The starting design was an antibody Fv set against bacterial large ribosomal subunit protein uL24, with both its heavy chain (HC) and its light chain (LC) reaching a patch of strands and loops.

Target: MAQNKLHVKKGDMVVVISGKDKGKKGRVLQAFPKEGKVIVEGVNVVTKHRKATRPQKPGGIIHQEAPIHSSKVMLYCENCGRGVRYGIKILENGEKVRYCKRCNETL

Starting design: VH: QVQLVQSGAEVKKPGASVKVSCKAFGYTDTYNPLHWVRQAPGQGLEWVGWIILSSGRTNYAQKFQGRVTMTRDTSISTAYMELSRLRSDDTAVYYCARDTPSITALAIWGQGTMVTVSS VL: DIQMTQSPSSVSASVGDRVTIACRASESISIYLNWYQQRPGKAPQLLIYAIDRLESGVPSRFSGSGSGTDFTLTINSLQPEDFATYYCQQSYSASVTFGGGTKLEIK

Modelled complex:
Amino acid sequence: MAQNKLHVKKGDMVVVISGKDKGKKGRVLQAFPKEGKVIVEGVNVVTKHRKATRPQKPGGIIHQEAPIHSSKVMLYCENCGRGVRYGIKILENGEKVRYCKRCNETL
Amino acid sequence: QVQLVQSGAEVKKPGASVKVSCKAFGYTDTYNPLHWVRQAPGQGLEWVGWIILSSGRTNYAQKFQGRVTMTRDTSISTAYMELSRLRSDDTAVYYCARDTPSITALAIWGQGTMVTVSS
Amino acid sequence: DIQMTQSPSSVSASVGDRVTIACRASESISIYLNWYQQRPGKAPQLLIYAIDRLESGVPSRFSGSGSGTDFTLTINSLQPEDFATYYCQQSYSASVTFGGGTKLEIK
């Protein structure tokens, strides 16, 4: 069975295309290829109550992003203003880069 | 608080050009498109084009191709739309509008600039 | 270009009524369908993005629905301040288009 490989990686700007956060943009904070999931800044923010663990470390309310399925996101292209599919091209120096299939600009 | 403030009303003769400005306050993201949308009196909204402030890349509606030029000056957070060879049916309110960093829709609109073209 | 057809072009209704406005795209536009409200003498304001996501501060009497090419804006229990013109808009294409608008008049 082939190794899982996500279409987005940490640092990518993405658009959520389905679910409760549909239409939101954000940067990928973390990717989980084995689970097919990503954490995206500002997406799937949940409220958690952190218990006090010692007198000088009081508990509180925290807000943090929870994972979503990677199928819910597409790579964002600033030139197109939307989520896009991408290709791979090889530069003259042999370096591989992603390019937007809609506008052909390097991503 | 993100705000777009546009230049004042303009009165022009046919054949002239007009340059409308749109200054952003409280918003530093230059990677999302800034759009120009116009509305003739009693008519609907008509998209003119967009510019990406960071790169200067533009996309114009085909109707305006060859007559519109969009530029920017990032040092003062300002975008410009220049429309040339004006005619009477260019009379409209011209709006600038843009996405926020977090959604893919025109959430922020300027107050509009009335451009009147009359002889 | 993707053509956006709104219907009806105008509608008269009473306070408390339910109003439905239709928008049809000439091709499938994924999630990239937005609704704007424009009150007389004012700039347009974002009402709904990504088909059915309410913008912050928009009352819950507004809702969006649809998919593919057919979309609907619904106003439940119409209020006097809802007297305005409503526009749908696609951003699927890099060349954005608006519907022709629907003027809502209160009897």

Numbering runs sequentially along each chain, and antibody residues are marked HC or LC. CDR-H3 lay along target Gly23 and Lys25, while CDR-H2 met target Glu78, Asn79 and Glu105. The light chain gathered around target Lys22 and Arg82. All structures and binding outcomes here were predicted by computer, and none was measured.

Step 1 was HC Pro33Lys, in CDR-H1, where the proline only grazed target Tyr76 and Glu78. The substitution was predicted to strongly disfavor binding, so the start remained the working design. The variant could not be placed reliably on the target, leaving no contacts to explain the result.

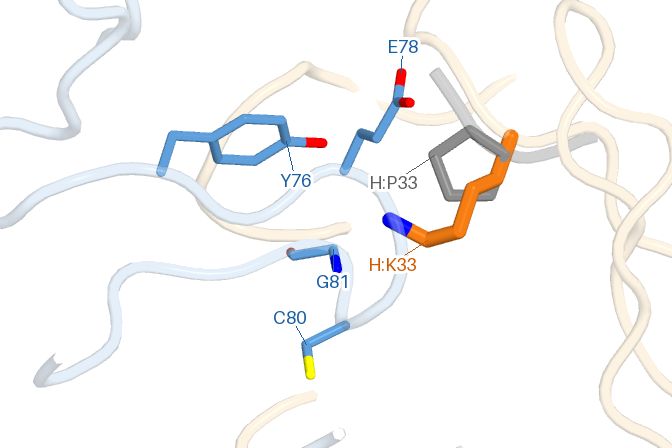
HC Pro33Lys overlaid on the earlier design's pose, with the old side chain gray, the new one orange, and target Tyr76, Glu78, Cys80 and Gly81 blue. Throughout, dashed lines are the polar contacts of just the one model drawn; the text follows the consensus of the predictions, so the two can differ.

Step 2, HC Thr100Ser, changed a CDR-H3 residue whose backbone hydrogen-bonded to target Lys25. The variant's computed affinity was higher than that of the working design, and it was kept. Serine, a methyl group smaller, only brushed that lysine, while LC Arg53 gained packing against target Lys20. The smaller residue may have let the antibody settle differently, though the local contacts did not explain the gain.

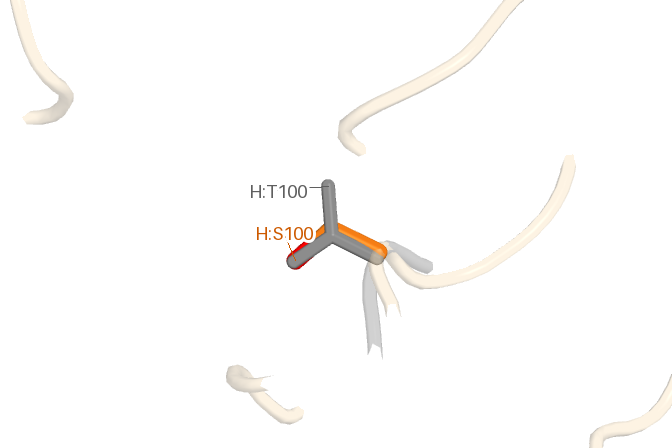
HC Thr100Ser, with no target residue near enough to be drawn.

Step 3 was LC Asp52Tyr, in CDR-L2, where the aspartate formed a salt bridge with target Lys22. This variant was expected to bind far less strongly and was dropped. No dependable bound structure emerged. The likely trouble was trading a compact negative charge for a bulky neutral ring beside a lysine-rich loop.

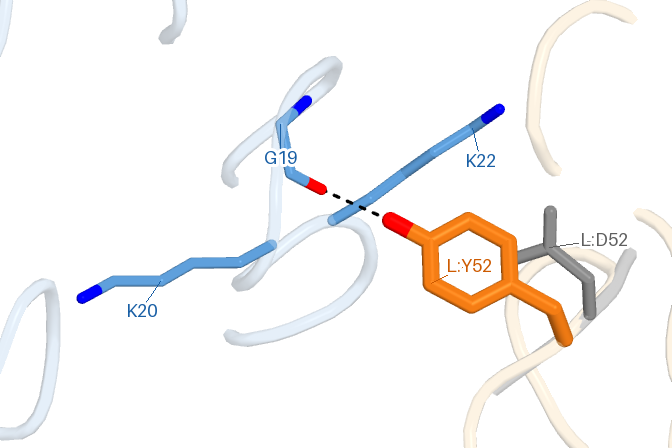
LC Asp52Tyr beside target Gly19, Lys20 and Lys22.

Step 4, LC Ala50Asp, stayed in CDR-L2. The alanine rested against target Lys22 and hydrogen-bonded to it through the backbone. In the prediction, the substitution heavily disfavored binding, and alanine stayed. The variant's placement was uncertain. An acid might seem a natural partner for lysine, but this spot may have had too little room to fit and solvate a carboxylate.

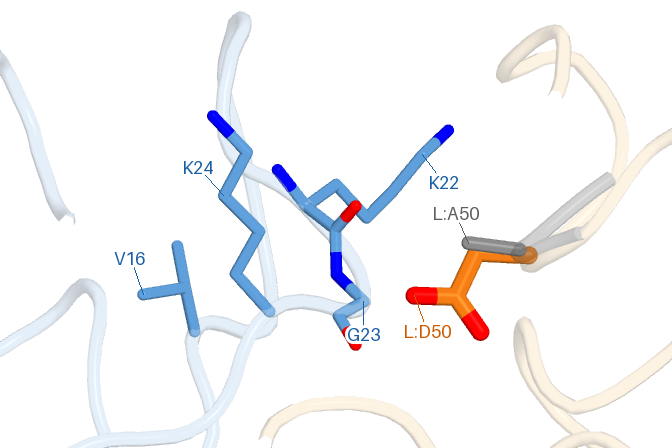
LC Asp50 from the Ala50Asp variant, overlaid on the earlier pose with target Val16, Lys22, Gly23 and Lys24.

Step 5 was HC Thr104Val, in CDR-H3. The threonine leaned on target Val15 and Lys25, and both its backbone and its hydroxyl hydrogen-bonded to the backbone of target Gly23. Modelled affinity was higher, and valine joined the working design. It kept the packing and the backbone bond, giving up the hydroxyl's bond. Valine has nearly the shape of threonine, and its nonpolar surface probably better suited target Val15 and the hydrocarbon stem of the lysine.

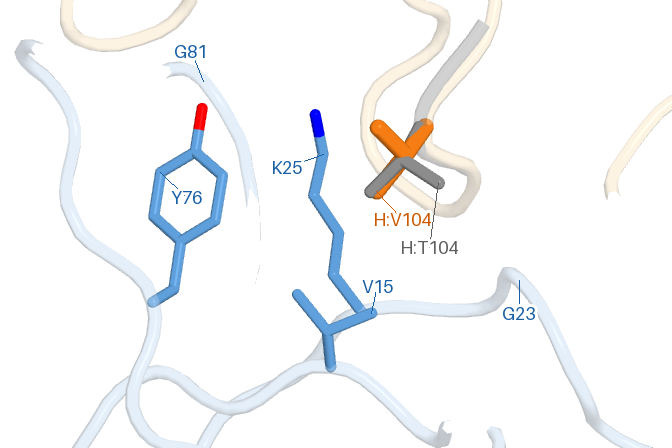
HC Thr104Val among target Val15, Gly23, Lys25, Tyr76 and Gly81.

Step 6, LC Tyr49Leu, altered a framework residue lying against target Gly23. The variant was predicted to bind less strongly and was set aside. Leucine still reached the glycine, but hydrogen bonds from LC Ala50 to target Lys22 and from LC Arg53 to target Lys20 disappeared. That arginine also ended up near the like charge of target Lys24. The aromatic ring may have helped hold the neighboring CDR-L2 in position.

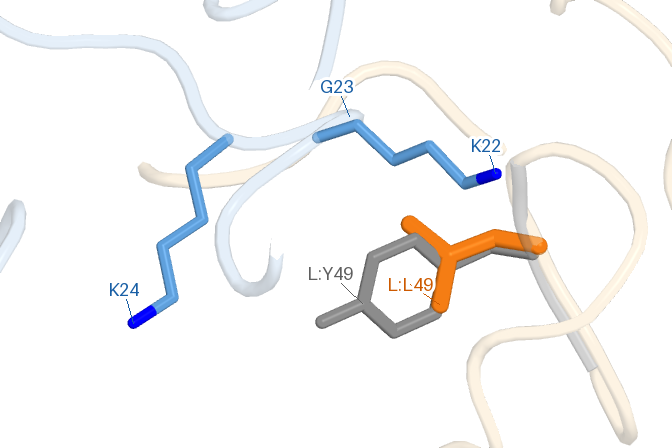
LC Tyr49Leu next to target Lys22, Gly23 and Lys24.

Step 7 was HC Arg57Asn, in CDR-H2, where the arginine lay against target Glu105 in a salt bridge. The substitution had a roughly neutral influence on computed binding, and arginine was retained. Asparagine made only glancing contact with target Asn79 and Glu105, which suggested that the bridge contributed little overall.

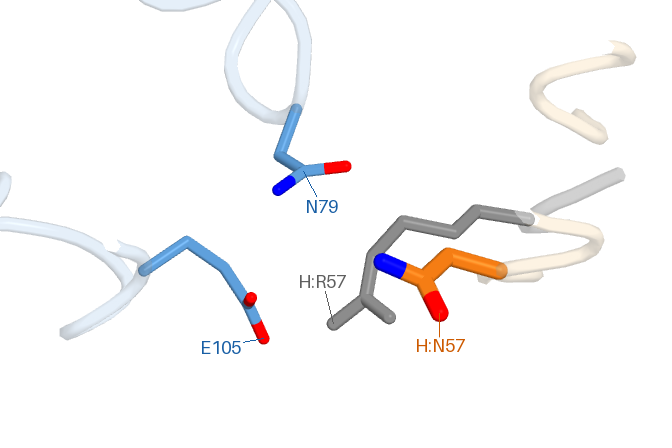
HC Arg57Asn with target Asn79 and Glu105.

Step 8 tried HC Pro33Lys again, now alongside HC Ser100 and HC Val104. The proline still only skimmed target Tyr76 and Glu78. This time predicted affinity was higher, and the lysine was carried forward. It hydrogen-bonded to the backbone of target Glu78 and Asn79, while HC Arg57 gained packing with target Asn79 and HC Val104 with target Gly23. Meanwhile, HC Asn32 lost its hydrogen bonds to target Lys25 and Tyr76, and HC Asp99 lost its salt bridge to target Lys25. Lysine's long reach to backbone carbonyls plausibly outweighed those losses. Given step 1, the benefit seemed to depend on one or both intervening substitutions, though variability in the prediction could also have contributed.

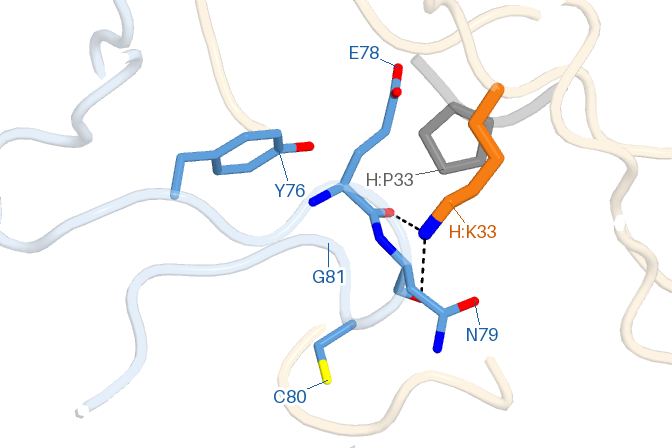
HC Pro33Lys with target Tyr76, Glu78, Asn79, Cys80 and Gly81.

Step 9, HC Ser102Glu, changed a CDR-H3 residue paired backbone to backbone with target Lys25. The variant was expected to bind about as strongly, and serine stayed. Glutamate kept the same hydrogen bond without adding a salt bridge, so the main chain probably did the work here.

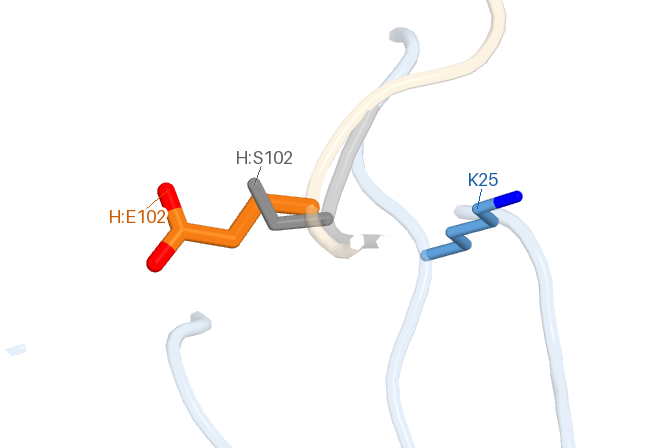
HC Ser102Glu beside target Lys25.

Step 10 was HC Ile52Met, in CDR-H2, where the isoleucine scarcely reached target Glu78 and Asn79. Its modelled influence on binding was about neutral, and it was not adopted. Methionine did settle against the glutamate, but a flexible nonpolar chain may gain little from a charged neighbor.

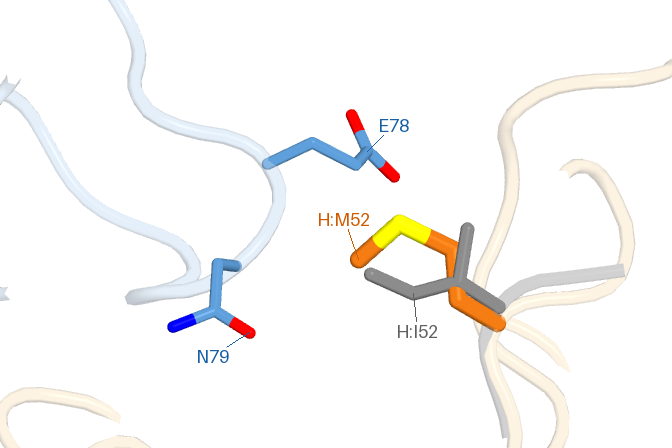
HC Ile52Met near target Glu78 and Asn79.

Step 11, LC Ala94Pro, moved to CDR-L3, where the alanine lightly touched target Asn79 and Cys80. Computed affinity was about the same, leaving the working design unchanged. Proline fitted against the cysteine, apparently too modest an addition to matter.

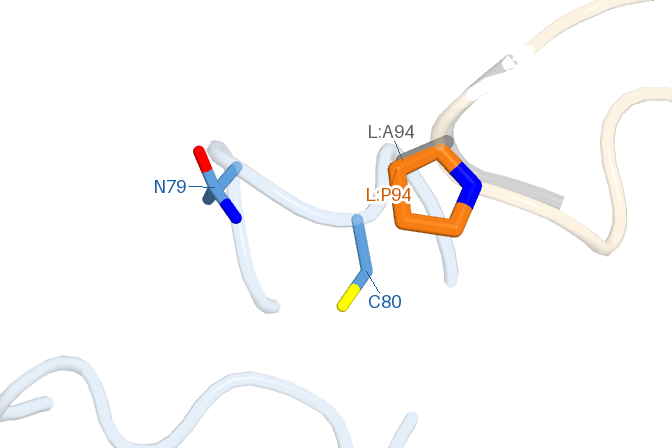
LC Ala94Pro near target Asn79 and Cys80.

Step 12 was LC Ala50Pro, at the alanine that held target Lys22 through packing and a backbone hydrogen bond. The variant was predicted to bind much less strongly and was discarded. Proline pressed against target Lys22 and Gly23, but the hydrogen bond vanished and LC Tyr49 lost its contact with that glycine. LC Arg53 gained a bond to the backbone of target Lys22 and packing with target Lys24. The larger, rigid ring probably disturbed a close fit that these new contacts could not replace.

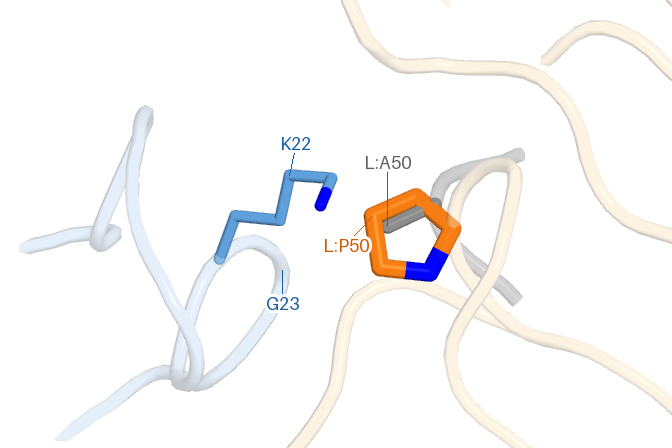
LC Ala50Pro with target Lys22 and Gly23.

Step 13, LC Ile31Tyr, replaced a CDR-L1 residue resting on target Lys22. The substitution disfavored binding in the model, so isoleucine remained. Tyrosine lay against target Ile17 and Lys22 and hydrogen-bonded to the backbone of target Val16. HC Asp99 regained its bridge to target Lys25, but HC Val104 lost its packing with target Gly23. The added bulk may have shifted CDR-H3, although the contacts gave no clear explanation.

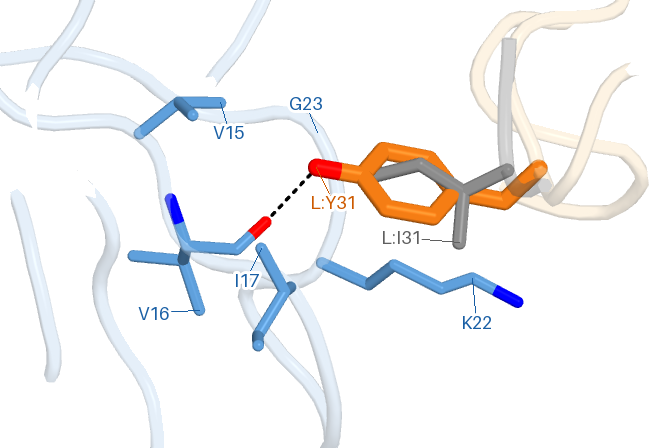
LC Ile31Tyr among target Val15, Val16, Ile17, Lys22 and Gly23.

Step 14 was LC Ala50Gln, again at the alanine nestled against target Lys22 and bonded to it. Predicted affinity was far lower, and the variant was dropped. It had no trustworthy placement on the target. With acidic, cyclic and neutral polar replacements all faring poorly, limited space was the simplest shared explanation.

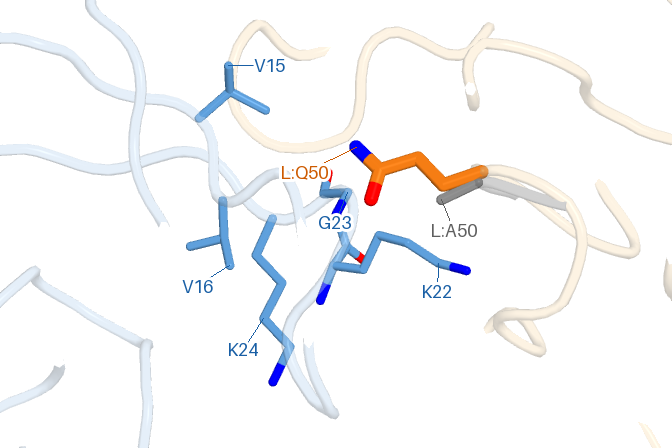
LC Ala50Gln overlaid on the earlier pose, with target Val15, Val16, Lys22, Gly23 and Lys24.

Step 15, LC Tyr32Glu, changed a CDR-L1 tyrosine that lay along target Arg82 and hydrogen-bonded to the backbone of target Gly83. The variant was expected to bind less strongly, and tyrosine was kept. Glutamate stayed against the arginine and formed a salt bridge with it, but lost the glycine bond. LC Tyr92 also lost its backbone bond to target Arg82, and HC Arg57 let go of target Asn79. Those losses seemingly outweighed both the new bridge and the contacts that HC Asp99 and HC Val104 regained with target Lys25.

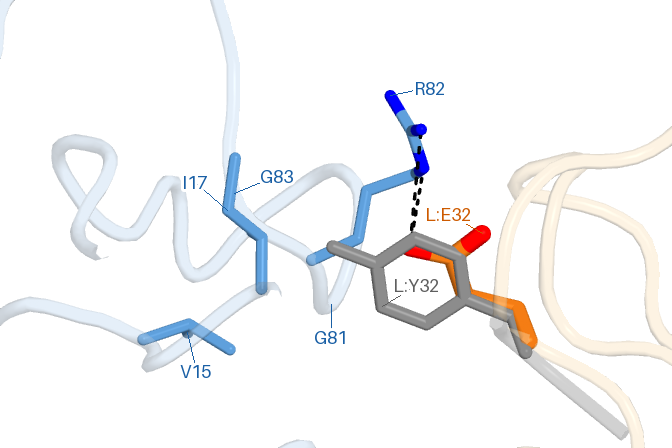
LC Tyr32Glu with target Val15, Ile17, Gly81, Arg82 and Gly83.

The best design of the series combined HC Pro33Lys, HC Thr100Ser and HC Thr104Val. It ranked far above the start in predicted binding, and its interface was modelled with confidence.

Final design: VH: QVQLVQSGAEVKKPGASVKVSCKAFGYTDTYNKLHWVRQAPGQGLEWVGWIILSSGRTNYAQKFQGRVTMTRDTSISTAYMELSRLRSDDTAVYYCARDSPSIVALAIWGQGTMVTVSS VL: DIQMTQSPSSVSASVGDRVTIACRASESISIYLNWYQQRPGKAPQLLIYAIDRLESGVPSRFSGSGSGTDFTLTINSLQPEDFATYYCQQSYSASVTFGGGTKLEIK

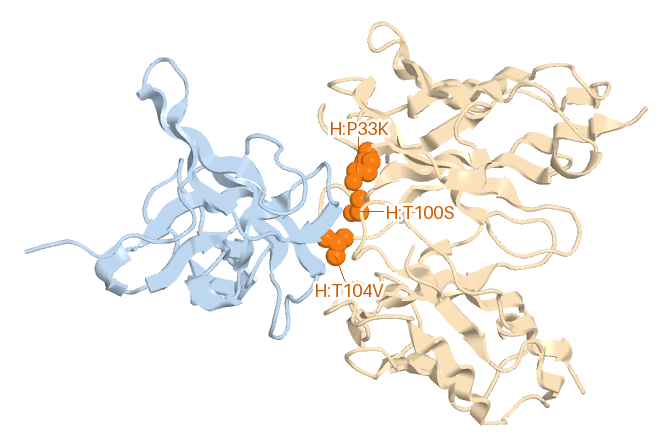
The whole final complex, with the target pale blue, the antibody pale orange and the side chains that differ from the start as orange spheres.

For this target, the predictions favored a CDR-H3 that paired its backbone with target Gly23 and Lys25, with a small serine at HC 100 and a nonpolar valine at HC 104 beside target Val15. In that setting, they also favored lysine at HC 33, reaching the backbone of target Glu78 and Asn79. Around target Lys22 and Gly23, they preferred a small alanine at LC 50, a negative aspartate at LC 52 and an aromatic tyrosine at LC 49. Another tyrosine, at LC 32, suited target Arg82 and Gly83.

HC 52, HC 57, HC 102 and LC 94 each tolerated the substitution tried there. The predictions argued against enlarging LC 50 or LC 31, swapping the LC 52 acid for a bulky neutral residue, or giving up the tyrosine at LC 32 or LC 49. Although the site was rich in lysine and arginine, none of the added acids improved predicted binding, so close fit and backbone hydrogen bonds looked like better guides than charge alone.